Target: SUS1, a transcription and mRNA export factor from Microbotryum: MSTLPTPSHPTPTEAQQLESALRDRLINSGENDRLLILLKQRLDKTGWQDQVRGIAREQARSDNVKLLSLVDQVEPTAFGLIPAEVTQEMEKLMAEFVKKNVE

Starting minibinder: KKKKKKKKKKKKKKKIKELEEILDKAFLKKAPFDWDEVLAEIAKAGGADSEDFVTIAVIFLELRIFFLFQLRVIRRLLEEKEEERR

This is the structural model for those sequences.
């Protein structure tokens, strides 16, 4: 526990270092795999995958479809289709992991 | 005719599993996280059909959602710590 003074001007360096360290810990601990599987299950339960697949099929009807263009076109709608309950649950579980490893 | 349909389903299942492995490797590689590079590797592995591209797009979007949730959680916690310090 330490009380460090705040810098004279805002710097993103502390945030970037913490992001990298937490991501490394998620990957090394195996929690990344567990949480990803959970996200896939929650999205599947709501029908998100089927909805996104349908949208992607409409965008892929042209014979010129390219993967990067398809992802770019589908992404905004796909993010908007995520149920708030899934977002809240995933962020809660991730926050629990972060608190455990920061303390 | 049944053999032909079963063989096509088995081939598609193998292709999806291979794509997930490539996505896991790219996602687990360290920063910086280059989404253009990840998409290029997926395209190389997926090859060709529009239905394959649809499948790849869904898998990639799941991974991207997961990453963005991580970033939002980290940023939120950093903001809470700064507010508590003040």
């Amino acid at each position: 526990m330490s009380t460090l003074p705040t810098p004279s001007h805002p710097t993103p360096t502390e945030a970037q270092q913490l992001e990298s360290a937490l991501r490394d810990r998620l990957i090394n601990s195996g929690e990344n795999d567990r949480l990803l599987i959970l996200l896939k299950q929650r999205l599947d339960k709501t029908g998100w995958q089927d909805q996104v697949r349908g949208i992607a099929r409409e965008q892929a009807r042209s014979d010129n479809v390219k993967l990067l263009s398809l992802v770019d076109q589908v992404e905004p709608t796909a993010f908007g289709l995520i149920p708030a309950e899934v977002t809240q649950e995933m962020e809660k579980l991730m926050a629990e992991f972060v608190k455990k490893n920061v303390e | 005719k049944k053999k032909k349909k079963k063989k096509k389903k088995k081939k598609k299942k193998k292709k999806i599993k291979e794509l997930e492995e490539i996505l896991d490797k790219a996602f687990l590689k360290k920063a910086p996280f280059d989404w253009d590079e990840v998409l290029a590797e997926i395209a190389k592995a997926g090859g060709a059909d529009s239905e394959d591209f649809v499948t790849i797009a869904v898998i990639f979007l799941e991974l991207r959602i997961f990453f963005l949730f991580q970033l939002r959680v980290i940023r939120r916690l950093l903001e809470e710590k700064e507010e508590e310090r003040r």

All structures are computed, and the effect of each swap is inferred from how a predicted interface is rated, not from measurement.

## Round 1

The binder takes K29->L, F53->Y and I65->R. K29 has no consistent contact with the target, F53 lies against target V65, K66 and L67, and I65 against target W48, F79 and I82.

Predicted binding is essentially unchanged, and the starting design remains the current lead. L29 makes no consistent contact either, Y53 loses V65 and R65 loses W48. New contacts elsewhere, such as binder L61 with target F79, may compensate.

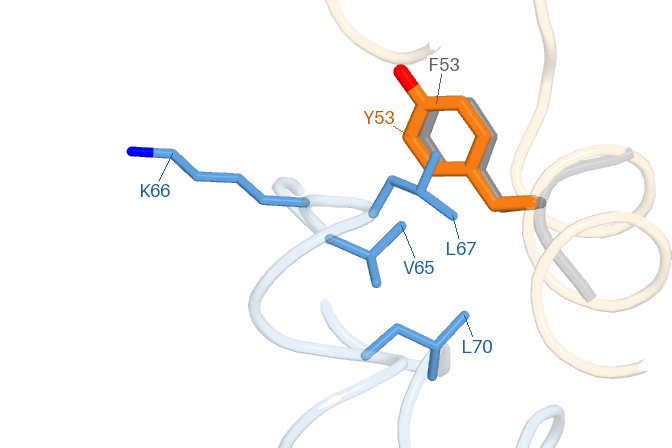
F53->Y beside target V65, K66 and L67, with the old side chain gray, the new one orange and target residues blue. Dashes in these pictures mark polar contacts in a single prediction; only those that persist from model to model count as bonds in the text.

## Round 2

F69->I changes a ring in the binder's third helix that rests on target I82, T87, M90 and M94.

The design ranks about level and is not kept. I69 trades I82 for target E91 and holds the rest, suggesting that this patch accepts a hydrophobic side chain without a ring.

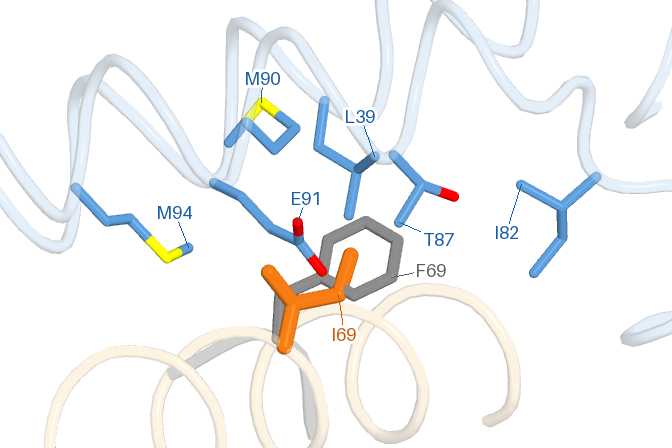
F69->I among target I82, T87, M90, E91 and M94.

## Round 3

The swaps are F53->T, E62->I and Q70->L. F53 covers target V65, K66 and L67. E62 touches target K40 and W48 and hydrogen-bonds to Q49, while Q70 touches target M94 and hydrogen-bonds to N32.

Predicted affinity holds steady, so the lead stays. T53 keeps only L67. Both hydrogen bonds go, but I62 retains its neighbors and L70 adds target L26. Nonpolar contact may offset the losses, though the separate effects are unknown.

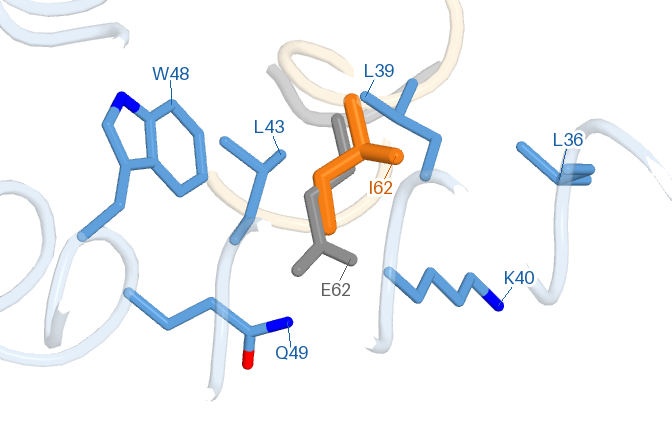
E62->I near target K40, W48 and Q49.

## Round 4

F60->Y, F66->N and K81->R go in together. F60 touches target V71, F66 sits among target N32, L35, L36, L39 and M94, and K81 only grazes target V102.

Predicted binding improves, and all three swaps enter the current lead. Y60 keeps V71, and R81 settles against V102. N66 gives up L35 and M94 but hydrogen-bonds to N32, while binder R75 reaches target E19. A small amide may suit the polar edge of the site around N32, but no single swap can be credited.

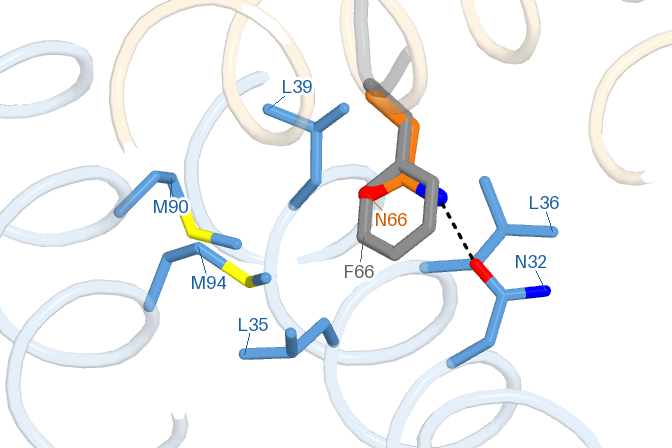
F66->N beside target N32, L35, L36, L39 and M94.

## Round 5

I74->M alters a third-helix residue that contacts target E19, L22 and M94.

Predicted affinity rises, and M74 is carried forward. Its partners are the same, so the contacts alone do not explain the gain. Flexible, unbranched methionine may fit between them more comfortably than isoleucine.

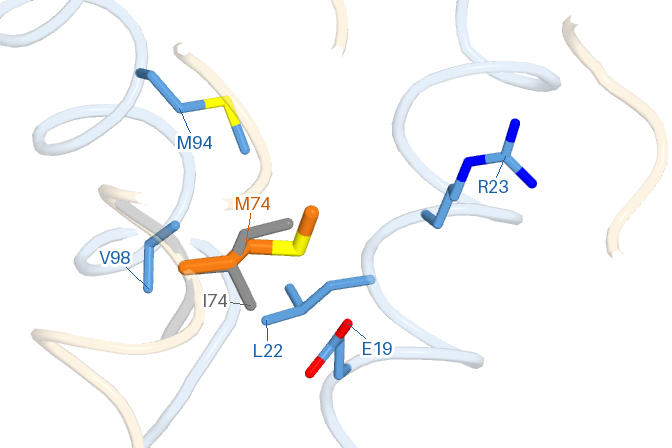
I74->M with target E19, L22 and M94.

## Round 6

Q70->T replaces a glutamine that now touches target L26 and M94 and hydrogen-bonds to N32.

The swap is predicted to weaken binding and is dropped. T70 retains only M94, and binder M74 loses its own contact with that residue. Threonine is probably too short to span the site. Leucine, tolerated alongside other swaps in round 3, also lacks the hydrogen bond but reaches L26.

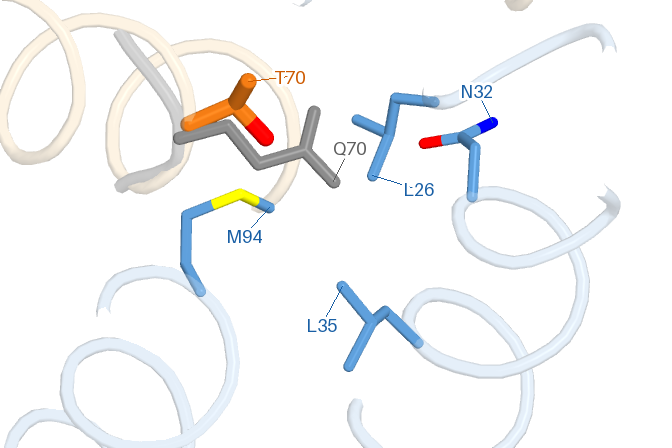
Q70->T near target L26, N32 and M94.

## Round 7

S50->K changes a serine near the start of the binder's third helix that just brushes target V65.

The design ranks better and becomes the current lead. K50 hydrogen-bonds to the backbone of target A60, R61 and S62, forms a salt bridge with D63 and lies along V65. A target helix ends here, and lysine's positive tip likely caps its exposed carbonyls while engaging the acidic loop beyond.

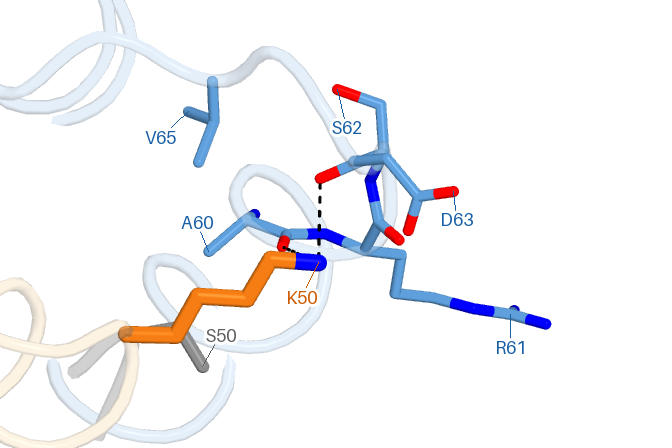
S50->K beside target A60, R61, S62, D63 and V65.

## Round 8

E62->L replaces the mid-helix glutamate that sits against target K40 and W48 and hydrogen-bonds to Q49.

Predicted affinity falls sharply, and E62 stays. L62 touches target L36, L39 and K40, leaving W48 and Q49. Farther off, binder F27, K30 and W35 lose their links to target R23, D24 and V71, respectively. Glutamate may help position the helix, although round 3 tolerates isoleucine, which keeps W48 and Q49 in a different background.

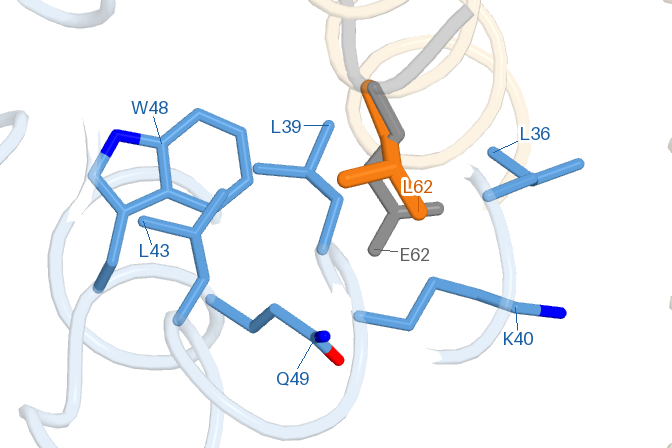
E62->L among target L36, L39, K40, W48 and Q49.

## Round 9

L61->I swaps in an isomer where binder leucine touches target W48 and E75.

This ranks far worse and is set aside. I61 adds target V74 and A78, but binder V58 loses target Q49, W35 loses target V71, and the F27 backbone loses its hydrogen bond to target R23. Branching next to the backbone may shift how the helix sits, outweighing the added local contact.

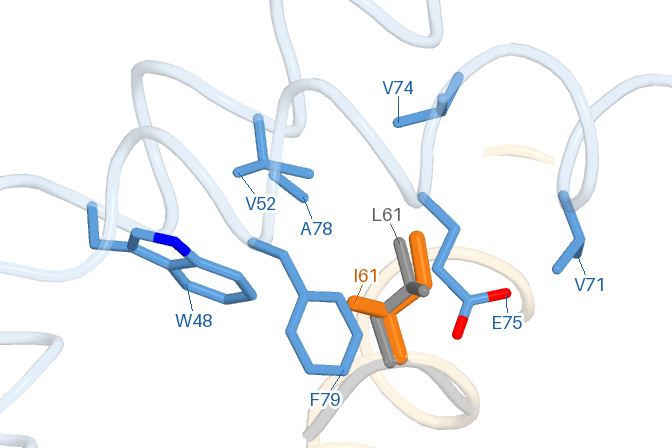
L61->I among target W48, V74, E75 and A78.

## Round 10

F53->L removes the binder ring that spans target V65, K66 and L67.

Predicted binding is greatly reduced, so F53 is retained. L53 reaches only L67, and binder F27, K30 and W35 lose the same links as in round 8. The ring may support the loop that K50 now holds. That could explain why threonine, also limited to L67, is tolerated in round 3, though other swaps accompany it there.

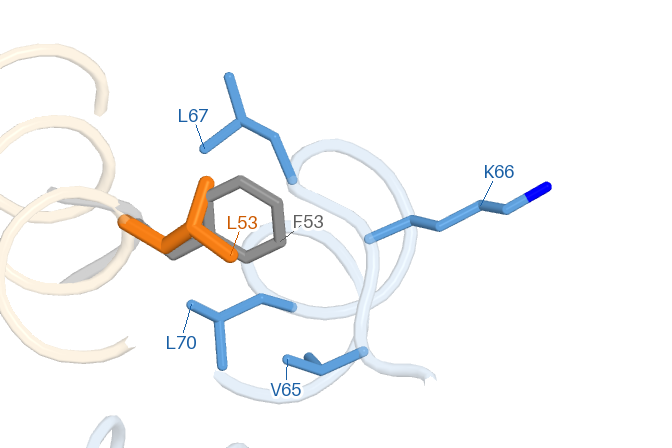
F53->L beside target V65, K66 and L67.

## Round 11

I59->Q changes a third-helix residue with no consistent target contact.

The swap is predicted to weaken binding severely and is discarded. Q59 has no regular target partner either, yet binder F27, L61 and L78 lose target R23, W48 and V102, respectively. The effect looks indirect: isoleucine may support the binder's own hydrophobic core.

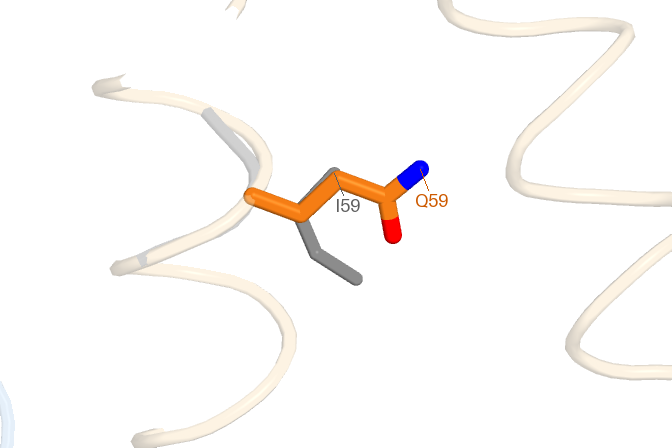
I59->Q, with no target residue close enough to draw.

## Round 12

L61->I, E62->L and Q70->T are combined. In the lead, L61 touches target W48 and E75, E62 meets target K40, W48 and Q49, and Q70 spans target L26, N32 and M94.

Predicted affinity drops steeply, and none is kept. I61 again adds target V74 and A78, but the Q49 and N32 hydrogen bonds vanish. Binder K50 loses its bond to target A60, and F53 leaves target V65 and K66. Each swap is unfavorable alone, and they show no sign of rescuing one another.

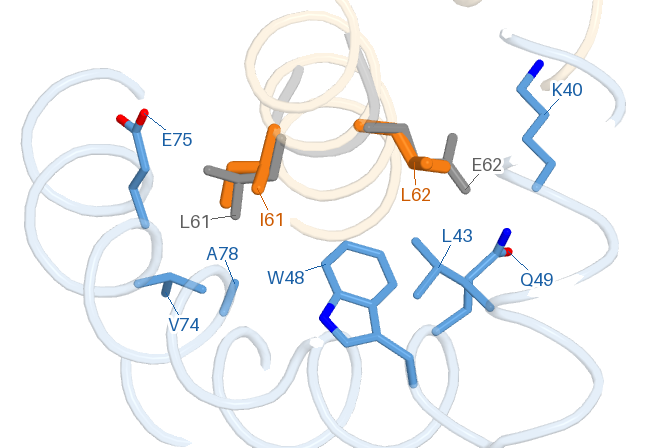
L61->I and E62->L near target K40, W48, Q49, V74, E75 and A78.

## Round 13

The swaps are L61->Y, F67->Y and L68->F. L61 contacts target W48 and E75, F67 target R23, and L68 target F79.

The design ranks alongside the current lead without replacing it. Y61 adds target V52, V71, V74 and A78 and hydrogen-bonds to the V71 and E75 backbone. Y67 and F68 keep their partners. There appears to be room for a ring at 61, but losses elsewhere, including binder R64's contact with target E75, may cancel any benefit.

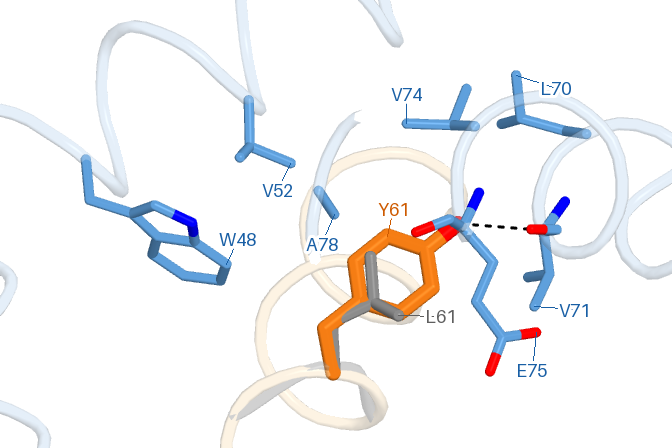
L61->Y among target W48, V52, V71, V74, E75 and A78.

## Round 14

T55->V exchanges a hydroxyl for a methyl at a third-helix position that does not reliably touch the target.

Predicted binding is unchanged, and T55 stays. V55 makes no reliable contact either, and its similar shape probably leaves the helix undisturbed.

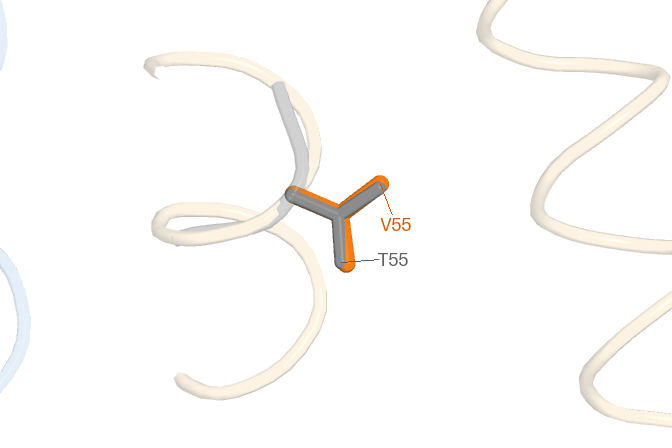
T55->V, with no target residue within drawing range.

## Round 15

R64->L replaces a binder arginine that lies against target E75 and F79 and forms a salt bridge with E75.

Predicted affinity hardly moves, and the lead is retained. L64 keeps only F79, so the salt bridge seems dispensable as long as a side chain covers that ring.

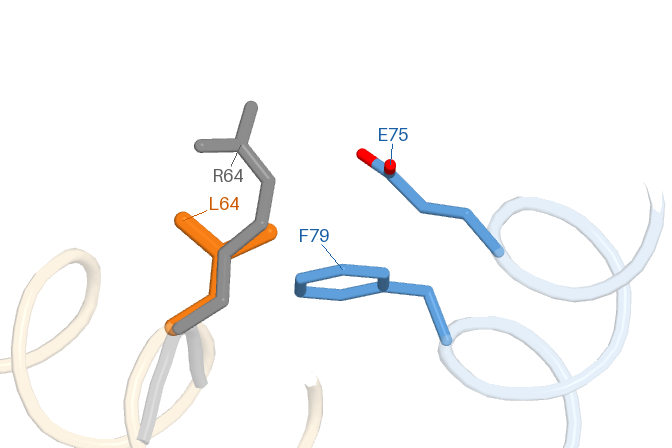
R64->L beside target E75 and F79.

## Round 16

E20->Q neutralizes a residue in the binder's first helix that forms a salt bridge with target K40.

The ranking is much the same, and E20 remains. Q20 hydrogen-bonds to K40 instead, suggesting that a neutral polar partner is enough.

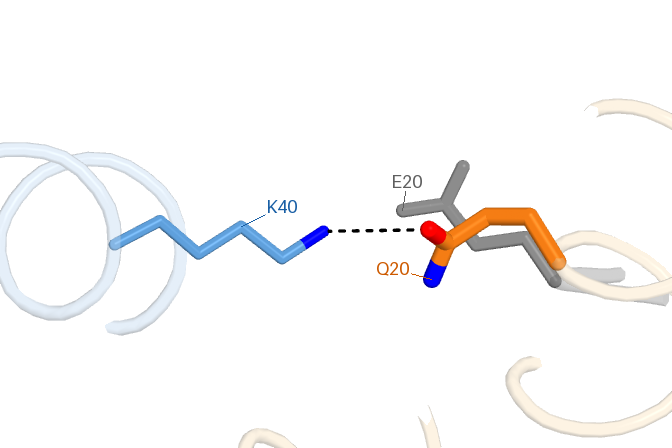
E20->Q next to target K40.

## Round 17

L28->F, E62->Q and L78->V are applied together. L28 touches target I27, E62 meets target K40, W48 and Q49, and L78 contacts target L18, E19, L22 and V102.

Predicted binding is reduced, and the set is dropped. F28 moves to target N32, Q62 loses the Q49 hydrogen bond, and the shorter V78 reaches only target A15 and L18. Binder F27 and K30 also lose their polar links to target R23 and D24. Any of the swaps could be responsible.

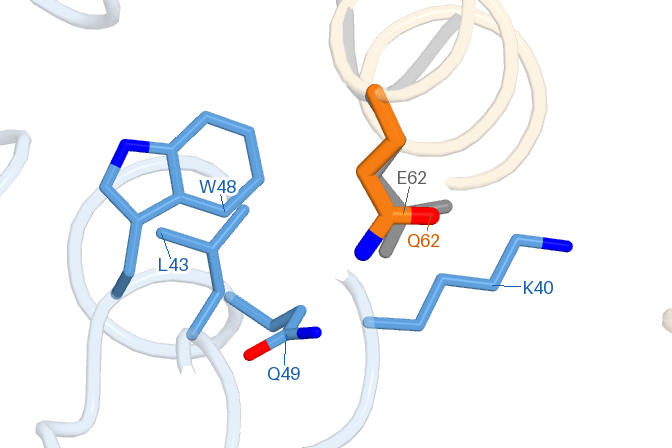
E62->Q near target K40, W48 and Q49.

## Round 18

The binder takes R64->K, R72->Y and M74->Y. R64 touches target F79 and pairs with E75, R72 forms a salt bridge with target E91, and M74 sits among target E19, L22 and M94.

The design ranks worse and is not adopted. K64 preserves arginine's contacts. Y72 only skims E91, though binder R76 takes over the salt bridge, and Y74 trades M94 for target L18. The rigid rings are the likelier cause, but neither is tested alone.

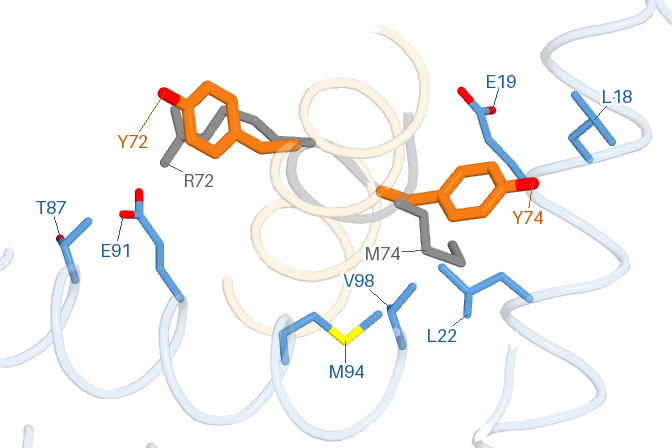
M74->Y and R72->Y near target L18, E19, L22, E91 and M94.

## The final design

The best design is the lead from round 7, carrying S50->K, F60->Y, F66->N, I74->M and K81->R. It ranks far better than the start, and its interface is predicted with confidence.

Final sequence: KKKKKKKKKKKKKKKIKELEEILDKAFLKKAPFDWDEVLAEIAKAGGADKEDFVTIAVIYLELRINFLFQLRVMRRLLEEREEERR

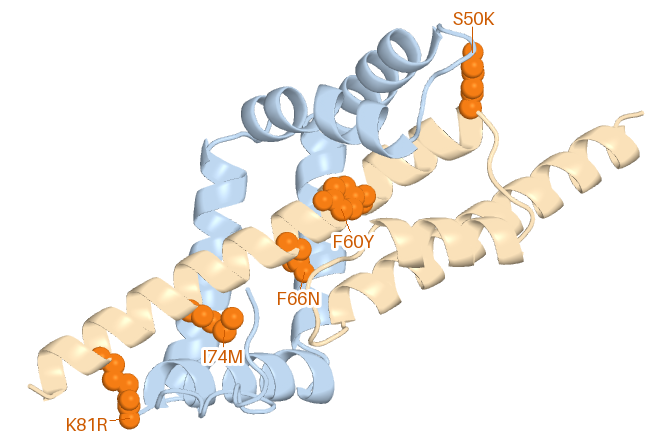
The final complex, with the target pale blue, the binder pale orange and side chains that differ from the start as orange spheres.

## What the predictions favor

The predictions favor a long binder helix with hydrophobic contacts along its length and well-placed polar side chains. At one end, lysine at binder position 50 engages the target's A60 to D63 turn, with phenylalanine at 53 covering the adjoining loop. In the middle, they favor leucine at 61 against target W48, glutamate at 62 by target K40 and Q49, and a side chain at 70 long enough to reach target L26, such as glutamine. Farther along, 69 accepts phenylalanine or isoleucine, and methionine is preferred to isoleucine at 74, between target L22 and M94. Binder Y60, N66 and R81 are supported only as a group.

The salt bridges from binder positions 20 and 64 appear individually optional. The swaps to avoid in this lead are leucine at 53 or 62, isoleucine at 61, threonine at 70 and glutamine at 59, where a hydrophobic side chain seems to matter even without touching the target.